Designing a minibinder against Legionella GTP cyclohydrolase

How does a small helical protein hold a surface that is partly oily and partly charged? The site on this target, a GTP cyclohydrolase from Legionella, is mostly helical and mixes hydrophobic side chains with acids, bases and amides. A binder has to cover the former without stranding the latter away from water or a partner.

The target sequence is: MKYHKIKDISRMTALSIRSLQYYDDIGLLKPAQRSESGYRLYSDNDLIRLQQVVTLKFLGFSLASIKEILERPEFEVLTSMRLQAEALKEKAQRIFEASDLTTYIAGQIEAGQLVNWNSTLQIINILETHRMNETLEKKYQTNPEKSELGQVSSTDLN

The starting binder, of 93 residues, is: SIDFKALAEAVENPYFRRMFQVLDRFQRQMERLLARFSRMKARLLEEMREEGLSPEEALKRIRKFNAKYGKELDAITEENFKELEEIQKEAEQ

Every structure here, and every verdict on whether binding rises, falls or holds, comes from computation rather than measurement. Each design makes a few swaps in the binder that is best so far, called the incumbent, and is compared with it.

Is V11→A/G52→Q/E92→N better, worse or the same as the starting binder? Worse, by prediction. The binder's loop residue V11 rests against the target's D44, G52 grazes the target's Y104, and E92 sits near the like-charged E76 of the target. Removing that repulsion sounds helpful, but alanine offers less surface and glutamine needs more room than glycine. The variant has no reliable placement, so its contacts cannot be read.

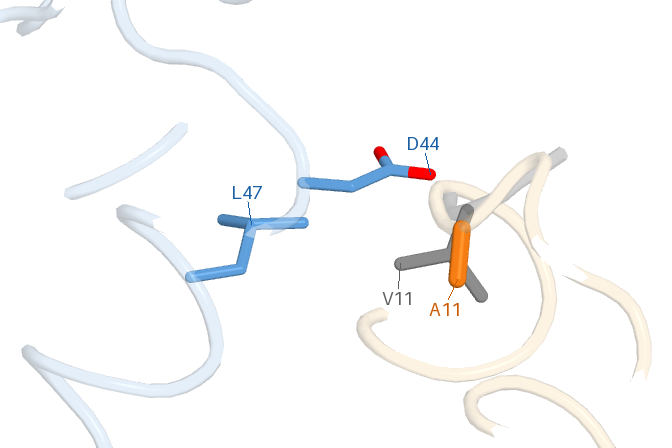
The V11→A swap beside the target's D44 and L47, with the old side chain gray, the new one orange and target residues blue. Each close-up shows one of several predicted models, with close polar atoms joined by dashes; some don't hold up in repeat predictions, and the text doesn't count them.

Does D3→N/L73→F/F81→K/E92→L make a weaker binder? Yes, it is predicted to be weaker, again with no dependable docking. The binder's D3 makes a backbone hydrogen bond with the target's M12, which asparagine could in principle keep. In the third helix, L73 lies against the target's K89, A92 and F96, and F81 against its R82. Lysine beside that arginine may be repelled, though no swap is tested alone.

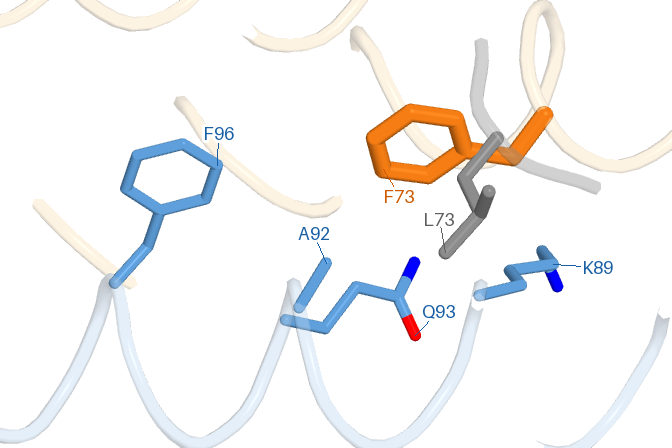
The L73→F swap among the target's K89, A92, Q93 and F96.

What is the expected effect of I2→M/F16→A/R49→L? It is expected to enhance binding. Near the binder's N-terminus, flexible M2 keeps isoleucine's contact with the target's V54 and also reaches T13 and Q51. In the second helix, A16 gives up the target's V77 but keeps I48. Where R49 only brushed the surface, L49 settles against the target's Y104, G107 and Q108, with a backbone hydrogen bond to Q113. Leucine plausibly suits this uncharged patch, but the whole binder shifts, so the credit is shared. This design becomes the incumbent.

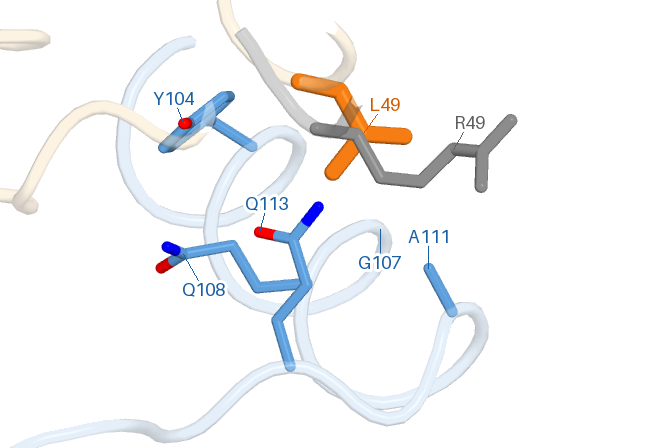
The R49→L swap near the target's Y104, G107, Q108 and Q113.

In which direction does D3→T/F81→I/E85→R push binding? Sharply downward in the prediction, with no trustworthy arrangement of the complex. The incumbent's D3 bonds to the target's M12 backbone, while F81 leans on the target's R82 and E85 on its L78. Isoleucine lacks the flat ring, and a new arginine near R82 could bring repulsion.

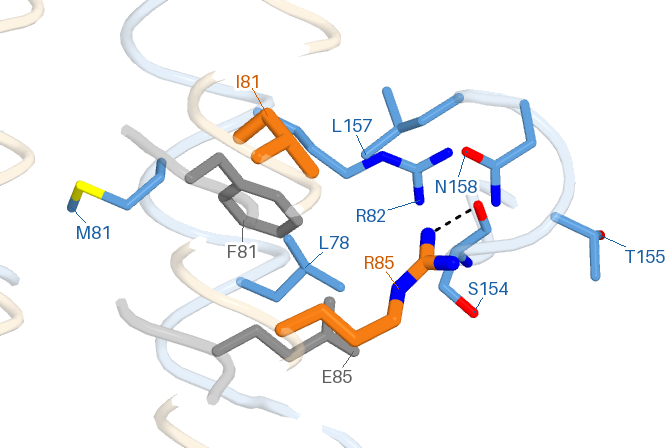
The F81→I and E85→R swaps near the target's L78, M81 and R82.

Does E12→Q/E56→D/R63→Q strengthen the binder's hold? No, predicted binding gets far weaker, and the placement becomes uncertain. The binder's E12 lies against the target's K2, E56 hydrogen-bonds to the target's S119, and R63 forms a salt bridge with the target's E97. These swaps look mild, but the glutamines each erase a charge beside an opposite one, a possible cause.

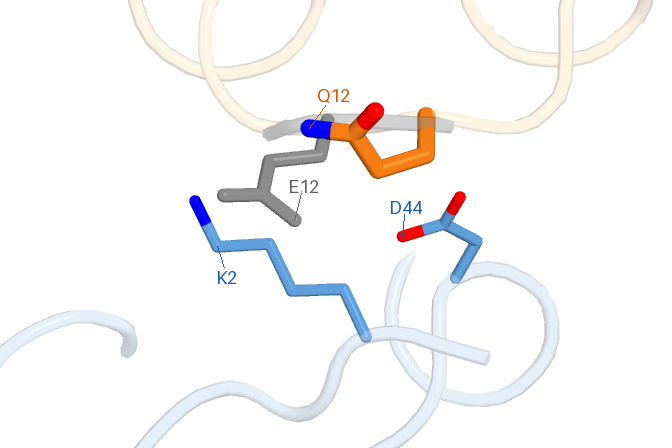
The E12→Q swap beside the target's K2 and D44.

Does A10→R/A58→L render the binder less effective? Yes, far less by prediction, and no convincing complex emerges. The binder's A10, in the first helix, sits against the target's M12 and makes a backbone hydrogen bond to K2. Its A58, in the third helix, meets the target's Y104. Larger side chains may not fit, and arginine also brings positive charge toward a lysine.

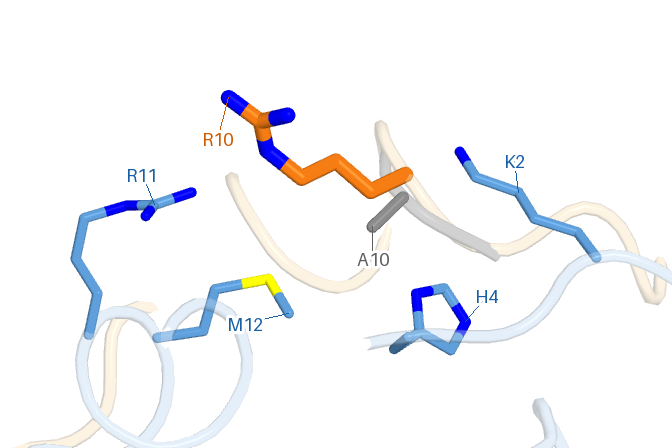
The A10→R swap, laid onto the earlier design's pose, near the target's K2, H4, R11 and M12.

How does L7→Y/N13→R/E85→Y/E92→Y compare with the incumbent? It is predicted to be far worse, without a settled position on the target. The binder's L7 nestles against the target's M12 and L47, N13 has a backbone hydrogen bond to the target's D44, and E85 touches the target's L78, while E92 is peripheral. Every replacement is bulkier, so crowding is a reasonable guess.

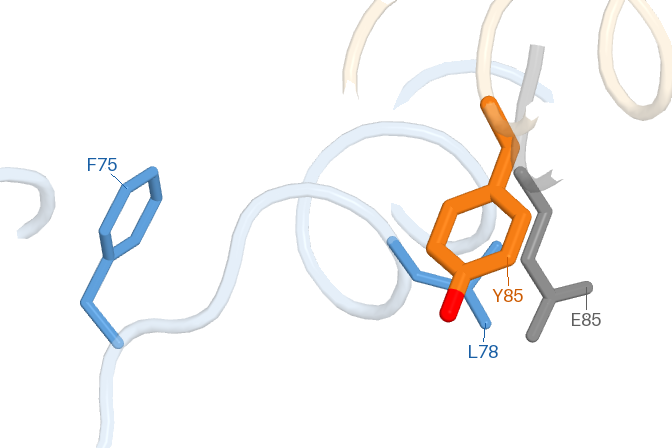
The E85→Y swap beside the target's F75 and L78.

Does S1→R/K41→H weaken binding? Yes, the predicted weakening is large, and the docking is unreliable. The binder's S1 only skims the target's M12, T13 and A14, but K41, in the second helix, forms a salt bridge with the target's D100. Histidine is shorter and mostly neutral, so it would probably lose that pairing, although the new arginine may also contribute.

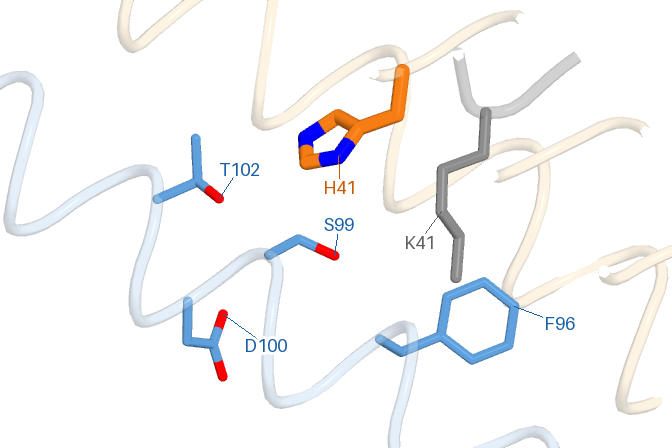
The K41→H swap near the target's F96, S99, D100 and T102.

What should we expect of F4→W/V11→I/E56→P? It is expected to diminish binding greatly, leaving no credible placement. The binder's F4 and V11 touch the target's Q51 and D44 respectively, and both grow larger. Proline cannot make the side-chain hydrogen bond from E56 to the target's S119, and it constrains the backbone of the third helix. Any of these could be responsible.

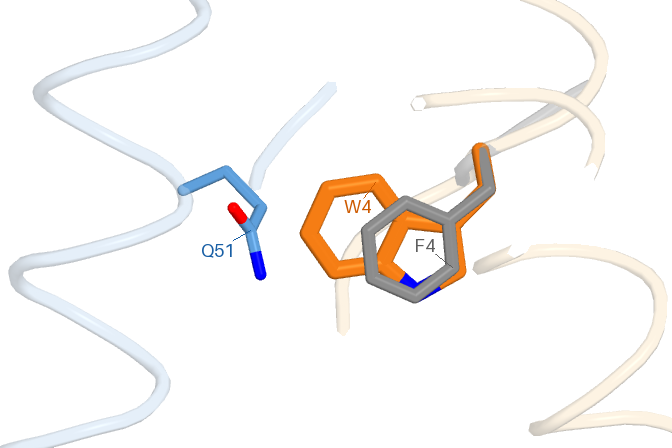
The F4→W swap, laid onto the earlier design's pose, beside the target's Q51.

Which way does L49→F/E56→D/L73→A/E78→L move binding? Nowhere much; the prediction stays put, and so does the incumbent. The binder's F49 keeps the target's G107 and gains A111, but loses Y104, Q108 and Q113. D56 hydrogen-bonds to the target's Q122 instead of S119, and A73 largely lets go of the target's K89. L78 cannot keep glutamate's salt bridge with the target's R82, but the binder's E85 takes it up, perhaps compensating. Since E56→D is tolerated here, the glutamines look likelier to explain its earlier setback.

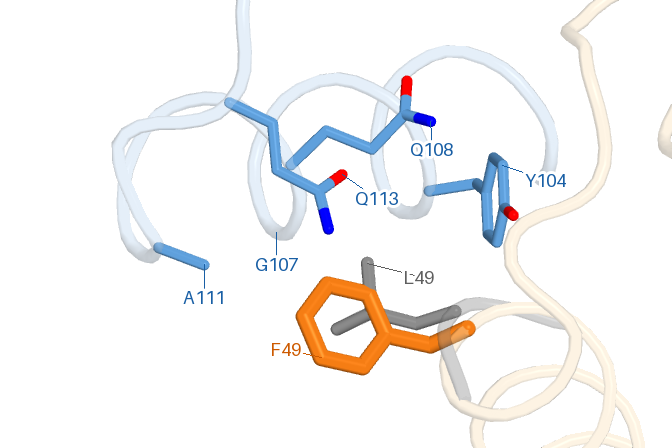
The L49→F swap near the target's Y104, G107, Q108 and A111.

Does E78→D/E92→R tighten the hold on the target? Yes, it is predicted to strengthen binding. The binder's shorter D78 retains the salt bridge with the target's R82. Near the end of the third helix, E92 hardly meets the target's E74 and F75, and R92 finds no lasting partner. A positive charge may be more comfortable near that acid, but the contacts do not explain the gain. Both swaps enter the new incumbent.

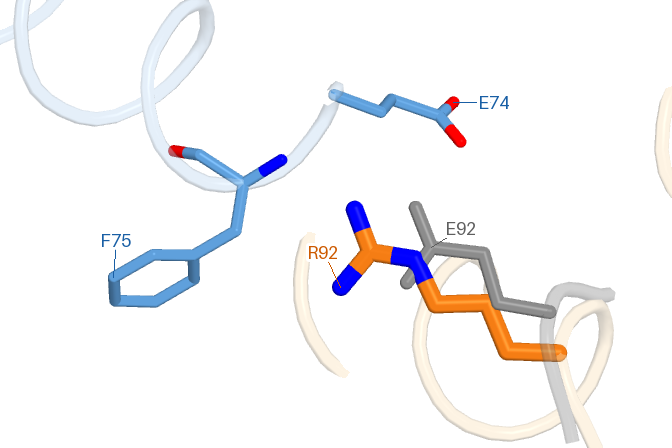
The E92→R swap near the target's E74 and F75.

Is the binder less effective with M19→W/R32→E/L45→I/D74→S? No, it is predicted to be far more effective. In the second helix, M19 touches the target's I48, whereas W19 spans I48 and L78 and hydrogen-bonds to Q51. Tryptophan suits such a mixed spot, offering a broad hydrophobic ring with an NH donor. The binder's I45 adds the target's Y104 to its T103 contact, S74 trades a salt bridge with the target's K89 for a hydrogen bond, and position 32 has no regular partner before or after. The tryptophan is a tempting explanation, but it is not isolated. All four swaps carry forward.

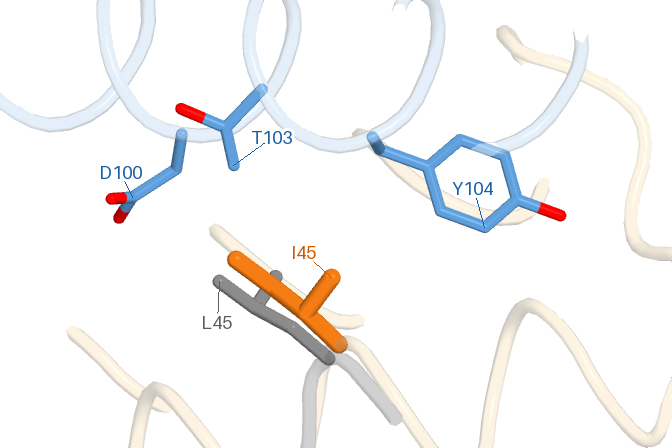
The L45→I swap beside the target's D100, T103 and Y104.

Is W19→H/F20→L better, worse or the same as this incumbent? Far worse, by prediction. The binder's H19 keeps the hydrogen bond to the target's Q51 and the contact with I48, but no longer reaches L78. Next door, F20 covers the target's L47, I48 and Q51, while L20 retains only I48. The hydrogen bond is evidently not enough, which suggests that broad aromatic coverage matters at one or both positions.

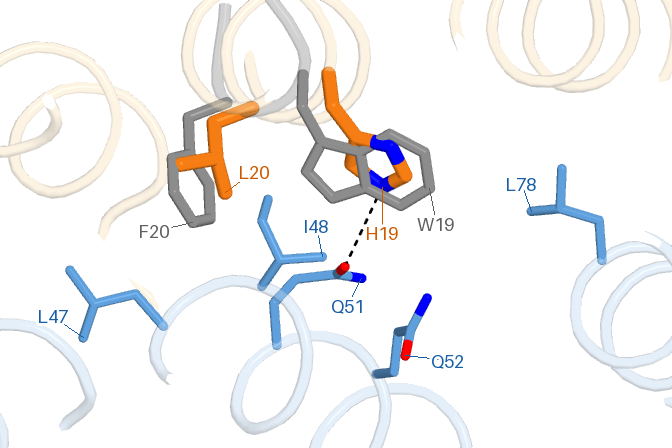
The W19→H and F20→L swaps among the target's L47, I48, Q51 and L78.

Does N13→D/W19→M/K41→A make binding weaker? Yes, far weaker in the model, with no reliable complex to inspect. The binder's D13 would put an acid beside the target's D44, M19 lacks tryptophan's ring and donor, and A41 cannot pair with the target's D100. Earlier incumbents dock with M19, so that reversal alone seems unlikely to explain the loss of placement.

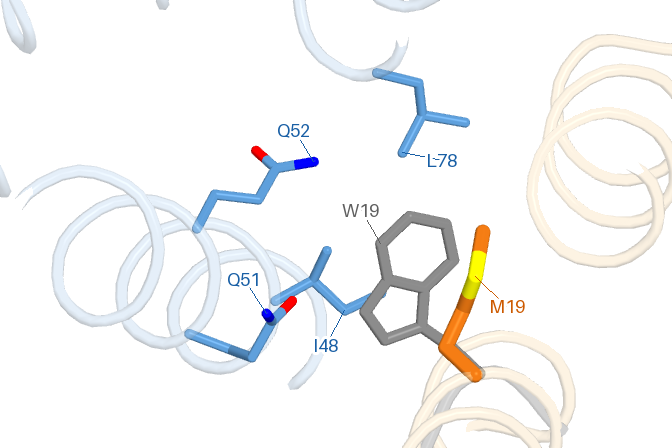
The W19→M swap, laid onto the earlier design's pose, near the target's I48, Q51 and L78.

What effect is expected from L7→N/D78→E/E85→Q? A large drop in binding is expected. The binder's N7 still touches the target's M12, but sets a polar amide against an oily side chain. Q85 keeps the target's L78 and loses the salt bridge to R82, which E78 makes where D78 had become marginal. The binder shifts, its M2 leaving the target's T13 and Q51 and its D3 losing the backbone bond to M12. Disruption at the N-terminal end may therefore be the cost.

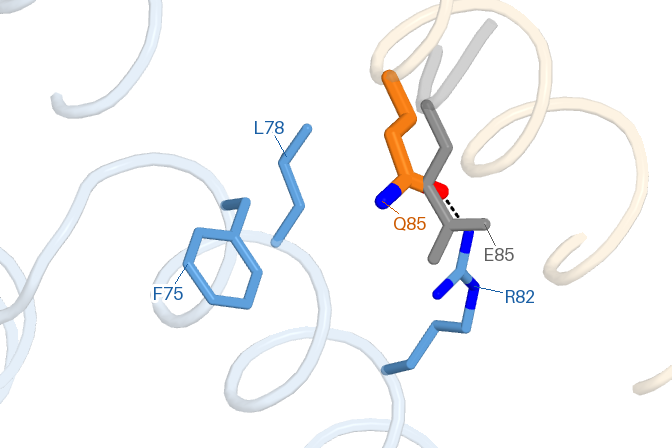
The E85→Q swap near the target's F75, L78 and R82.

In which direction does I45→L/L49→F push binding? Neither way; predicted binding stays about level, and the incumbent remains. The binder's L45 only grazes the target's D100, T103 and Y104, where I45 sits firmly on the latter two. F49 again exchanges the target's Y104 and Q108 for A111 while keeping G107. This patch seems to accept more than one hydrophobic shape.

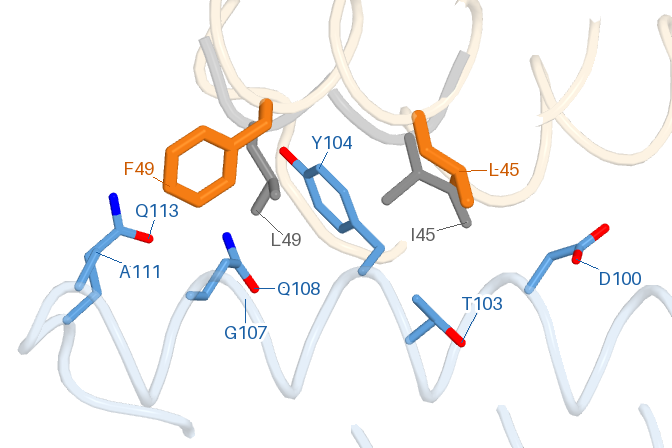
The I45→L and L49→F swaps near the target's T103, Y104, G107 and A111.

The best design overall, predicted to bind far better than the start and with a confidently modelled interface, carries I2→M/F16→A/M19→W/R32→E/L45→I/R49→L/D74→S/E78→D/E92→R.

Its sequence is: SMDFKALAEAVENPYARRWFQVLDRFQRQMEELLARFSRMKARLIEEMLEEGLSPEEALKRIRKFNAKYGKELSAITDENFKELEEIQKEARQ

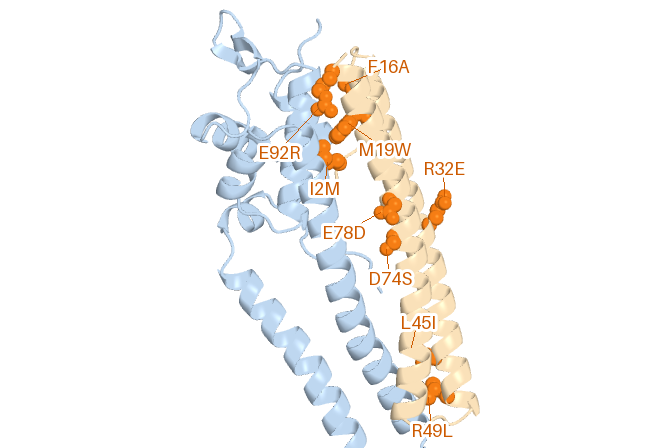
The whole final complex, with the target pale blue, the binder pale orange and the side chains that differ from the start as orange spheres.

What, then, does this target want? The predictions favor large aromatics at binder positions 19 and 20, tryptophan and phenylalanine, over the target's L47, I48, Q51 and L78. They favor hydrophobic residues at binder positions 2 and 7 by the target's V54 and M12, and at 45 and 49 along its T103 to Q108 stretch, where the exact shape is negotiable. They also favor keeping the binder's F81 and a nearby acid at the target's R82, its K41 and R63 opposite the target's D100 and E97, and its backbone hydrogen bonds to the target's M12, D44 and Y104.

The predictions argue against enlarging the binder's A10 and A58 together, shrinking its aromatic pair, making position 7 polar, or placing like charges beside the target's D44 and R82. Because swaps always come in groups, each single-position preference remains an inference.